# A nanobody against a T9SS type A sorting domain

The surface this nanobody covers is made mostly of β-strands, with a few loop residues at its edges. It belongs to a bacterial T9SS type A sorting domain-containing protein, and the sequence shown may be just one domain of that protein.

Target sequence: MSVSNEIADLTDIPGEFSLDQNYPNPFNPSTNISYSLPSNSTVNISVYDINGRKVADLLAGESKTAGNHTLSFDASNLASGVYLYRIDANSVSQNRSFSQIKRMTLIK

Starting nanobody: EVQLVESGGGLVQAGGSLRLSCAASGSKGRVLSTGWYRQAPGKQRVVVASIDILGFKYYSNSVKGRFTISRDNAKNTVYLQMNSLKPEDTAVYYCWLQDLGDNDYWGQGTQVTVSS

Structure prediction before any mutation:
Amino acid sequence: MSVSNEIADLTDIPGEFSLDQNYPNPFNPSTNISYSLPSNSTVNISVYDINGRKVADLLAGESKTAGNHTLSFDASNLASGVYLYRIDANSVSQNRSFSQIKRMTLIK
Amino acid sequence: EVQLVESGGGLVQAGGSLRLSCAASGSKGRVLSTGWYRQAPGKQRVVVASIDILGFKYYSNSVKGRFTISRDNAKNTVYLQMNSLKPEDTAVYYCWLQDLGDNDYWGQGTQVTVSS
């Protein structure tokens, strides 16, 4: 645990977990997926087609610090259509968890 | 248009159980996610449990092991079984539904009051 937190009280650490709508949407072929963590967390983010088949693992059990995060998703190898992205985030230190799913539209 | 009607709230003693139901009418197309939020007096509305189009269920840590979400697609109804209720579960419980058309729908809310 870093001791710098007491001198950085002005940091913009979110109070709640969130998963944002991807931007741009619709997208071609790349988009950004943003999420917020109120505490250090292990994060999974996966992408599925509308039939429930997983087409990508963007984060697979990765440790992420509290704060706002953005990752890029490149769908160059996917067909145009509706896709789903799902987050699972777990903070062991605060005994908190979060899960959410959103849709995104690829138009090539 | 989608309308959500909650039922099953009420007053219950600590340790008791309630089952909330939320019937969706006017649904058009597939449901991306549905579930329950709650808002205690003076607090923000927070997620309690949800079930998504992929069948994954989510529970907040405060209710894990005590609450169970389920869905009956034939009746367009989602349920929340609330066991081992505590006074801190006292809140207005809102049904929530998000469709694939980027629309969110909320019920009017049902009061759950857990007395000590």

Residues are numbered sequentially along each chain, without an antibody numbering scheme. All structures and binding outcomes here come from computational prediction, and none from experiment. Each step makes one swap in the running best, initially the starting nanobody, and is compared with it.

## CDR2 at the middle of the site

The first step is L54R. The binder's Leu54, in CDR2, rests against the target's Tyr48, Leu84 and Ile101. Computed binding goes down sharply, and the variant has no reliable docked position. Those target residues form a largely nonpolar patch, where burying a charged guanidinium group probably costs too much.

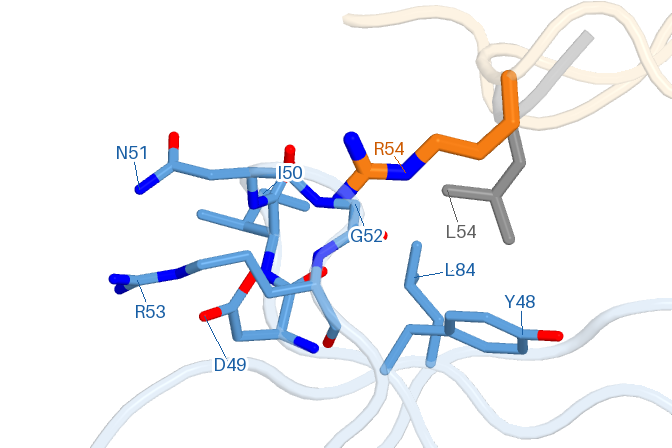
L54R, overlaid on the earlier design's pose near Tyr48, Ile50 and Leu84, with the old side chain in gray, the new one in orange and target residues in blue. Only one of the repeated predictions is pictured each time, with dashes for its possible hydrogen bonds; the description keeps to bonds found in a majority of the models.

Next comes D52M, also in CDR2. The binder's Asp52 forms a salt bridge with the target's Arg86 and touches Ile101. The swap is predicted to be strongly deleterious, leaving no trustworthy pose. Methionine could in principle lie against an isoleucine, but it cannot pair with arginine's charge, and that loss is the likely cause.

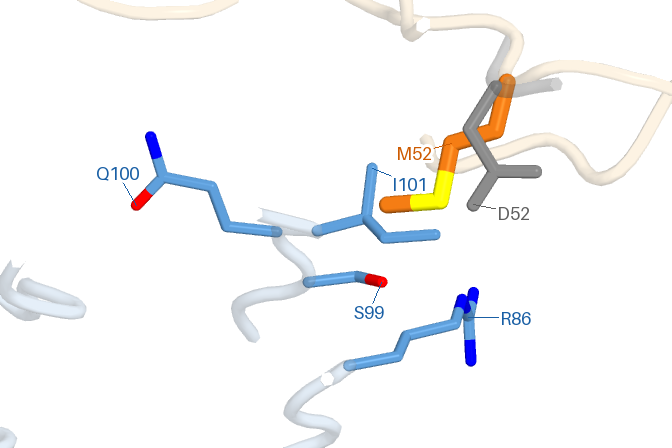
D52M, overlaid on the earlier design's pose beside the target's Arg86 and Ile101.

## CDR3 and the target's Arg103

L100V shortens a CDR3 side chain. The binder's Leu100 lies against the target's Ile50 and Arg103, and its backbone hydrogen-bonds to that arginine. Computed binding goes down, and the placement of the nanobody becomes uncertain. Valine is still hydrophobic, but it may be too short to cover the same surface.

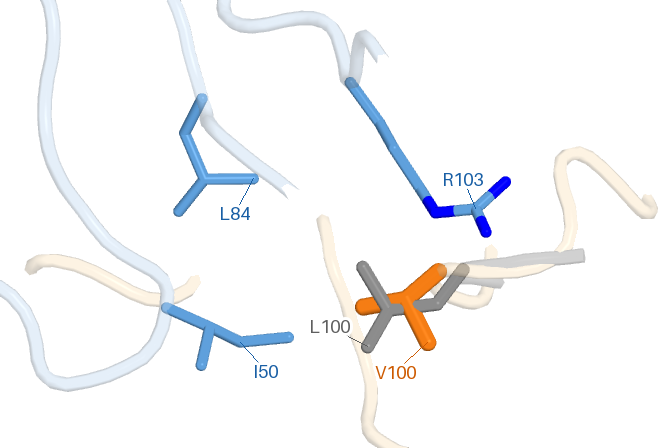
L100V with the target's Ile50, Leu84 and Arg103.

L100Q puts a polar amide in place of the same leucine, next to Ile50 and Arg103. This is predicted to be deleterious, again without a dependable pose. Glutamine has enough length, so its polarity is the more plausible problem. Although arginine ends in a charge, its hydrocarbon stem and flat face can suit a nonpolar neighbor.

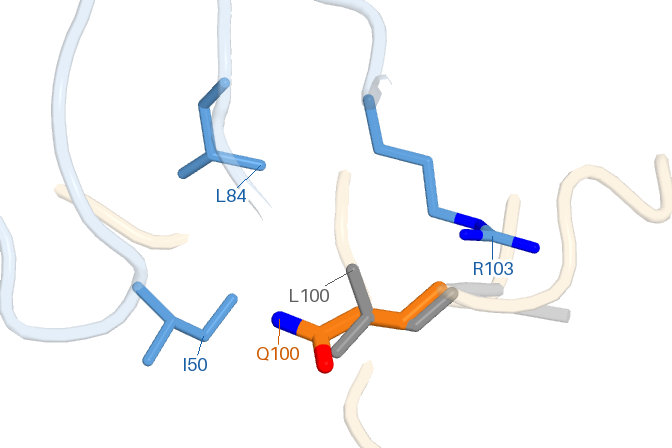
L100Q, overlaid on the earlier design's pose near the target's Ile50, Leu84 and Arg103.

L100I exchanges that leucine for its isomer, which branches closer to the backbone. Computed binding is essentially unchanged. Ile100 keeps the backbone hydrogen bond to Arg103 but loses the side-chain packing against Ile50 and Arg103. Matching leucine's size and hydrophobicity may be enough, though the contacts do not explain why the lost packing costs so little. The running best keeps Leu100.

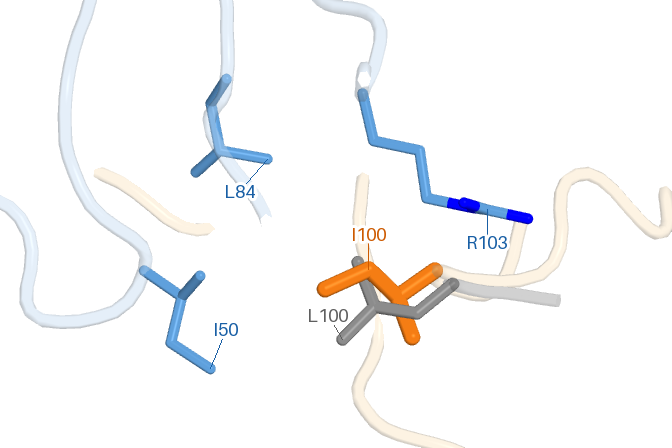
L100I beside the target's Ile50, Leu84 and Arg103.

## CDR1 and CDR2 along the strands

L32Y brings an aromatic ring into CDR1, where the binder's Leu32 contacts the target's Ile101 and Lys102. Computed binding drops steeply, and no convincing complex emerges. A rigid ring tipped with a hydroxyl may simply not fit the space between this loop and the target strand.

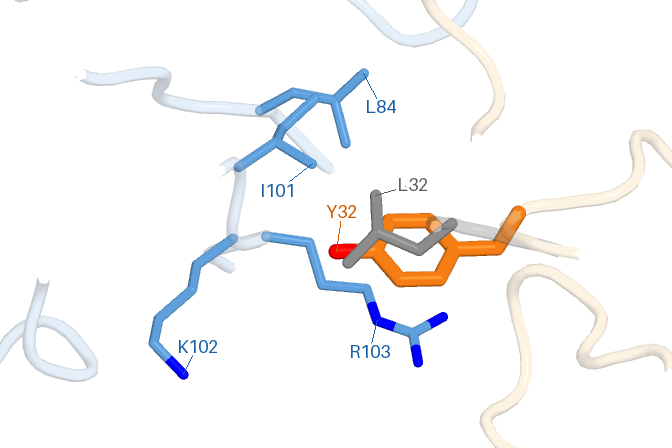
L32Y with the target's Leu84, Ile101, Lys102 and Arg103.

Y58F removes a single hydroxyl from CDR2. The binder's Tyr58 lies along the target's Ser97, Phe98 and Ser99 and hydrogen-bonds to the backbone of Ser97. The swap is predicted to be beneficial, and Phe58 enters the running best. The ring keeps the same neighbors while the hydrogen bond disappears. An interface hydrogen bond has to repay the cost of stripping water from both partners, and this one perhaps did not.

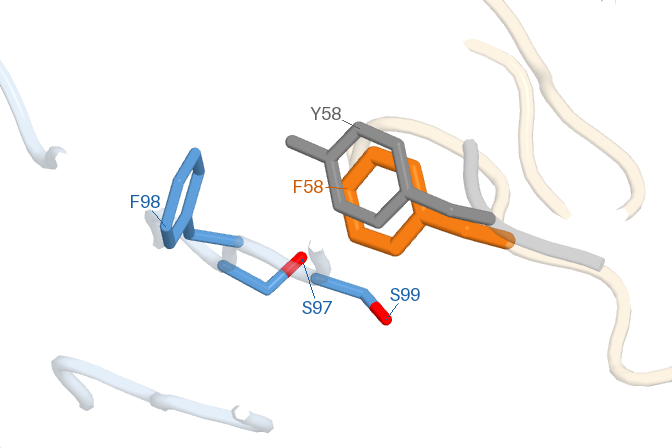
Y58F against the target's Ser97, Phe98 and Ser99.

L32R returns to CDR1, where Leu32 now touches only the target's Ile101. The effect is predicted to be severely deleterious, and the nanobody finds no well-defined position. Arginine would bring a bulky charged group to a nonpolar contact, close to the target's own positive Lys102 and Arg103. Both size and charge could count against it.

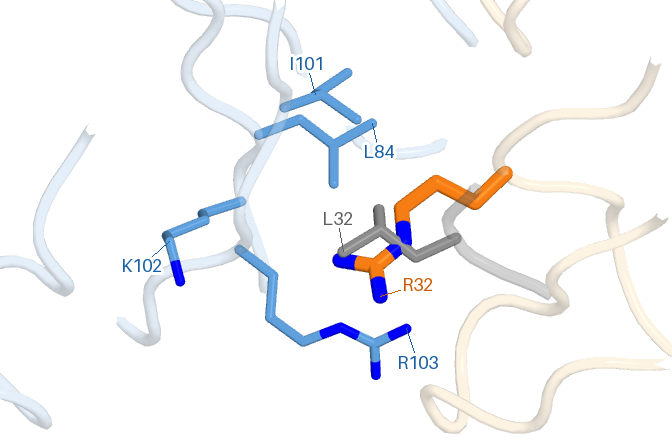
L32R near the target's Leu84, Ile101, Lys102 and Arg103.

F56E places a negative charge in CDR2, where the binder's Phe56 leans on the target's Arg86. Computed binding goes down. Glu56 still touches the arginine but forms no salt bridge with it. An aromatic face can make a cation–π interaction with arginine, and that may be worth more here than another acid, since Asp52 already supplies one.

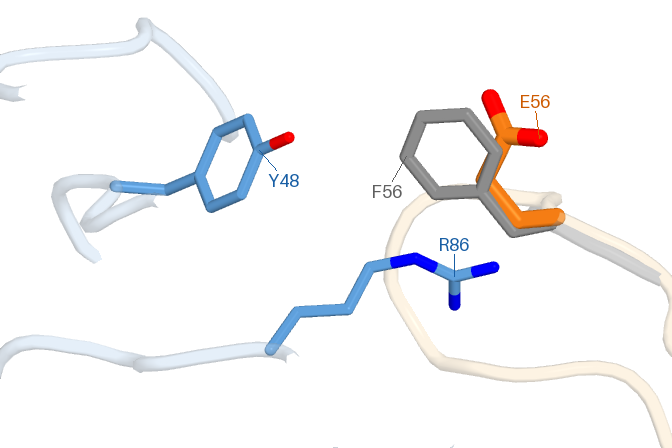
F56E with the target's Tyr48 and Arg86.

L54F enlarges the binder's leucine on the Tyr48, Leu84 and Ile101 patch while keeping it hydrophobic. The prediction is that this is deleterious. Phe54 retains those partners and also reaches the target's Gly52. Elsewhere, the binder's Leu32 gains Leu84, its framework residue Asn61 gains Arg96, and its Phe56 leaves Arg86 for Ser99. The larger ring seems to shift the surrounding interface, and the added contacts evidently do not make up for the disturbance.

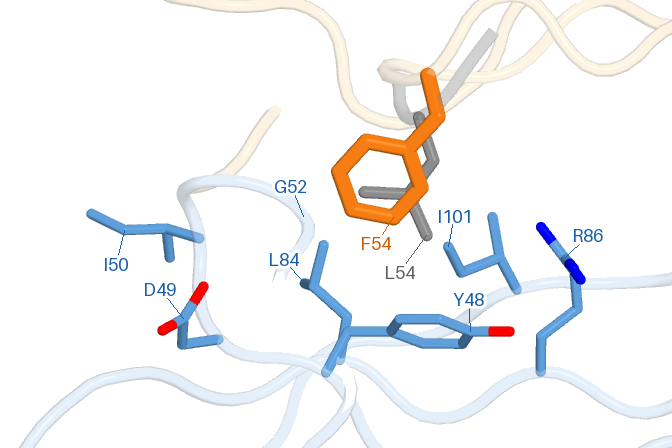
L54F among the target's Tyr48, Gly52, Leu84, Arg86 and Ile101.

F58G removes the binder side chain that covers the target's Ser97, Phe98 and Ser99. Computed binding falls, with Gly58 left only grazing Ser99. Glycine offers almost no packing surface and also loosens the backbone. Read alongside Y58F, this suggests that the ring provides the useful contact at this position.

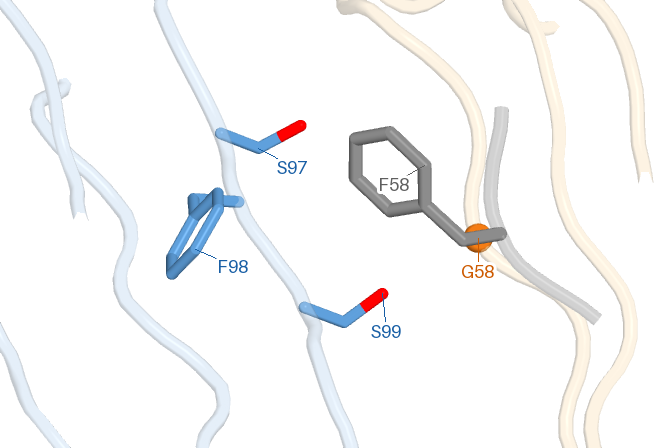
F58G beside the target's Ser97, Phe98 and Ser99.

D52I puts a branched hydrophobic residue where the binder's Asp52 pairs with Arg86 and touches Ile101. Computed binding goes down by a wide margin, with no credible pose. Flexible methionine and stiffer isoleucine fare alike, which points to the missing carboxylate more than to either shape.

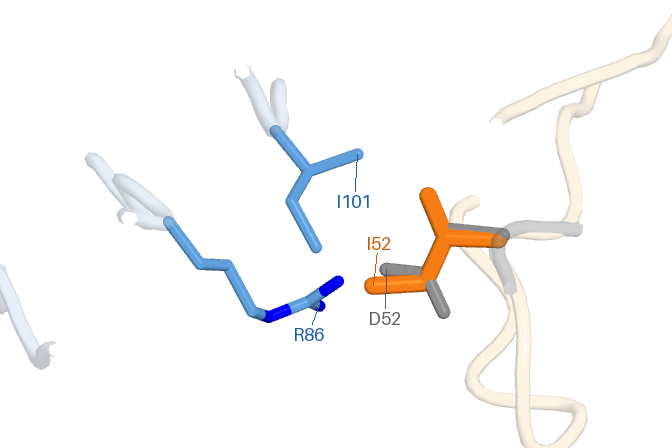
D52I, overlaid on the earlier design's pose next to the target's Arg86 and Ile101.

L54K replaces the leucine on Tyr48, Leu84 and Ile101 with a long, slender amine. It is predicted to be highly deleterious, and the docking is unresolved. As with arginine, a charge on this nonpolar patch is the probable trouble. Phenylalanine cost less than either, so the site appears to tolerate extra bulk better than positive charge.

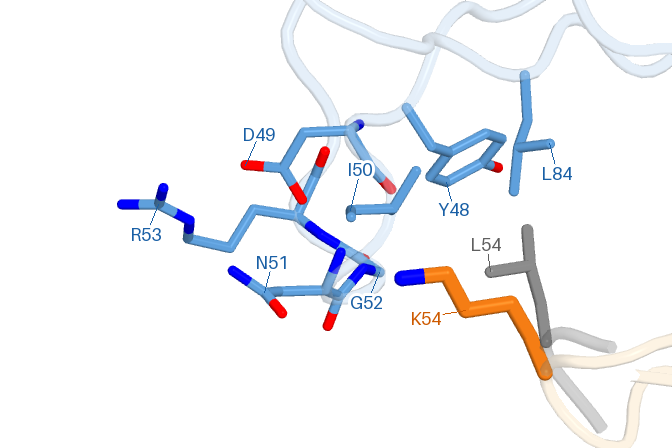
L54K, overlaid on the earlier design's pose near the target's Tyr48, Ile50 and Leu84.

## CDR3 and CDR1 around Ile50, Lys102 and Arg103

L100F brings a ring to CDR3. In the running best, Leu100 contacts the target's Arg103 through both its side chain and a backbone hydrogen bond. Computed binding goes up, and Phe100 is carried forward with Phe58. Both interactions with Arg103 persist, so new partners do not explain the gain. A broad aromatic face may make a better contact with the arginine, in keeping with the poorer results for small valine and polar glutamine.

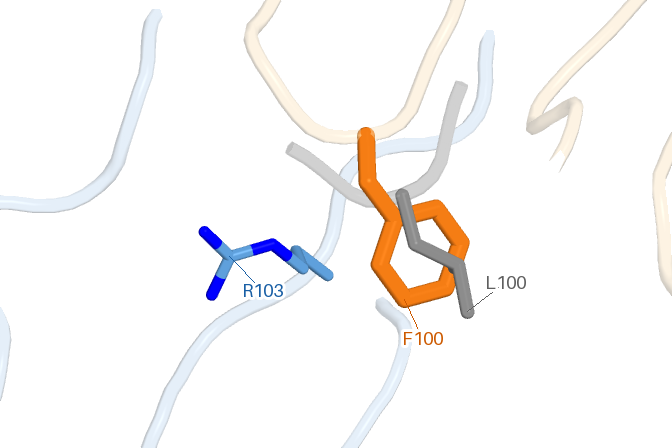
L100F beside the target's Arg103.

R30K exchanges one positive residue for another in CDR1, where the binder's Arg30 has no consistent contact with the target. The swap is predicted to be neutral. Lys30 just brushes the target's Ile50, and the binder's Phe100 also picks up contact with that isoleucine. A conservative change at the rim probably has little to disturb, and Arg30 stays.

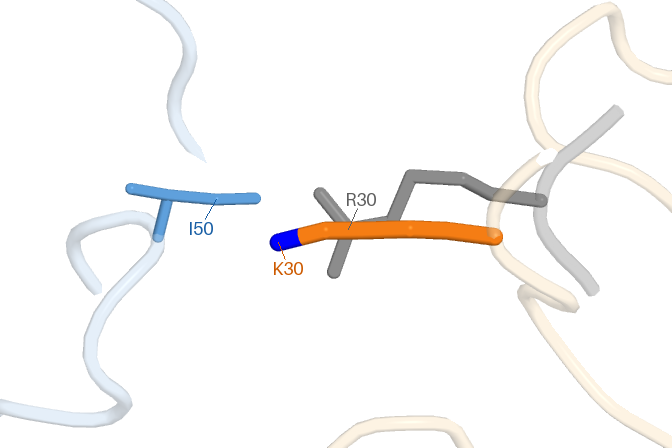
R30K near the target's Ile50.

D102R reverses a charge in CDR3. In the running best, the binder's Asp102 forms a salt bridge with the target's Lys102, which happens to share its number. Down goes computed binding. Arg102 loses the bridge and makes only a glancing contact with the target's Gln21. The likely reason is that an attraction has been replaced by like charges in close quarters.

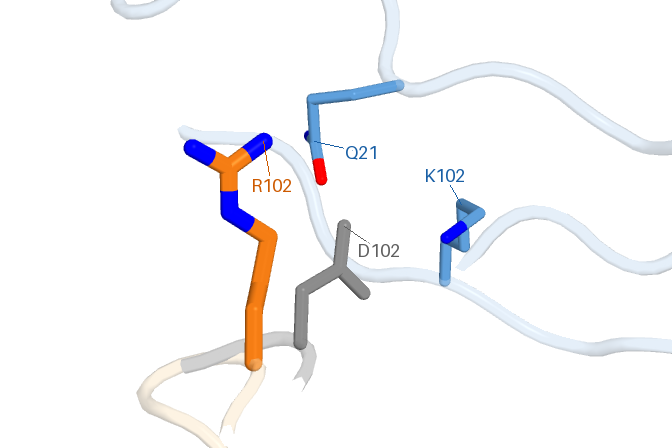
D102R with the target's Gln21 and Lys102.

F100D puts an acid where the binder's Phe100 lies against Arg103 and hydrogen-bonds to it through the backbone. A large fall in computed binding follows. Asp100 keeps the backbone bond, but the packing is gone and no salt bridge replaces it. Short and charged, aspartate seems to combine the drawbacks of valine and glutamine. As at position 56, facing an arginine does not make an acid a good choice.

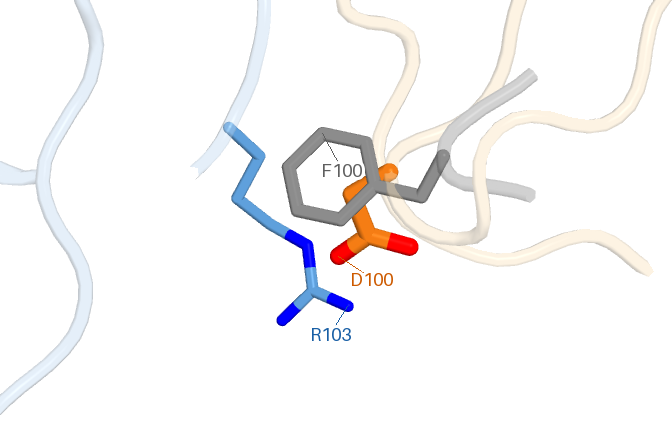
F100D next to the target's Arg103.

L32M replaces CDR1's leucine, which touches the target's Ile101, with a longer, unbranched side chain. This is predicted to be beneficial, and Met32 joins the running best. It keeps Ile101 and extends to Leu84 and Arg103. Methionine is slim, flexible and nonpolar, so it can plausibly fill a space that suits neither tyrosine's ring nor arginine's charged tip.

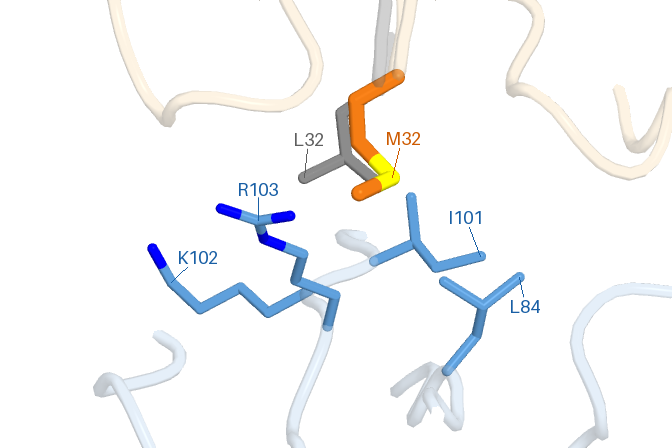
L32M among the target's Leu84, Ile101, Lys102 and Arg103.

## The complex as a whole

The best design overall is L32M+Y58F+L100F. Its computed binding is far above that of the starting nanobody, and its interface is predicted with confidence.

Final nanobody: EVQLVESGGGLVQAGGSLRLSCAASGSKGRVMSTGWYRQAPGKQRVVVASIDILGFKFYSNSVKGRFTISRDNAKNTVYLQMNSLKPEDTAVYYCWLQDFGDNDYWGQGTQVTVSS

In this complex, the binder's Phe100 touches Ile50 and Val82 as well as Arg103, Phe56 touches Tyr48 as well as Arg86, and Arg30 rests on Ile50. The framework's Asn61 hydrogen-bonds to the target's Asn95 and Ser97, though no swap tests its contribution.

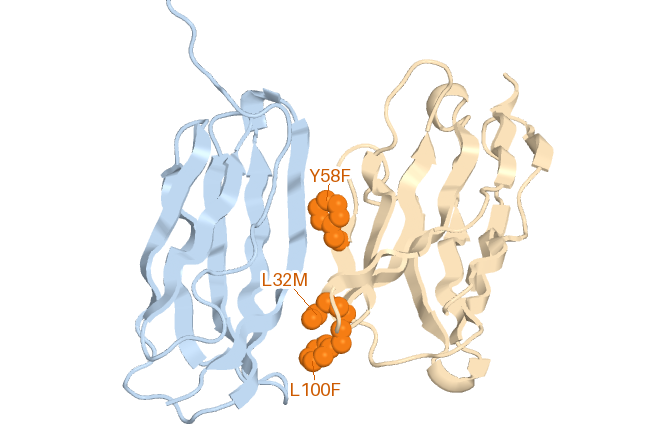
The whole final complex, with the target in pale blue, the binder in pale orange and the side chains that differ from the start as orange spheres.

## What this target wants from a binder

The predictions favor nonpolar side chains of well-matched size around a key salt bridge. That bridge joins the binder's Asp52 to the target's Arg86, and giving it up for a hydrophobic residue is predicted to be very costly. Leucine is favored at binder position 54, on the target's Tyr48, Leu84 and Ile101, and methionine at position 32, reaching Leu84, Ile101 and Arg103. At both positions, avoid positive charges and the larger aromatic rings tried here.

Phenylalanine is the favored residue among those tried at binder positions 56, 58 and 100, facing the target's Arg86, Ser97 to Ser99, and Arg103 respectively. Position 58 benefits from a ring but does not need a hydroxyl. Avoid trading the rings at 56 and 100 for acids, and avoid small or polar side chains at 100.

At the rim, binder position 30 accepts arginine or lysine. Position 102, near the target's Lys102, favors aspartate over arginine, although that salt bridge is not among the final model's contacts.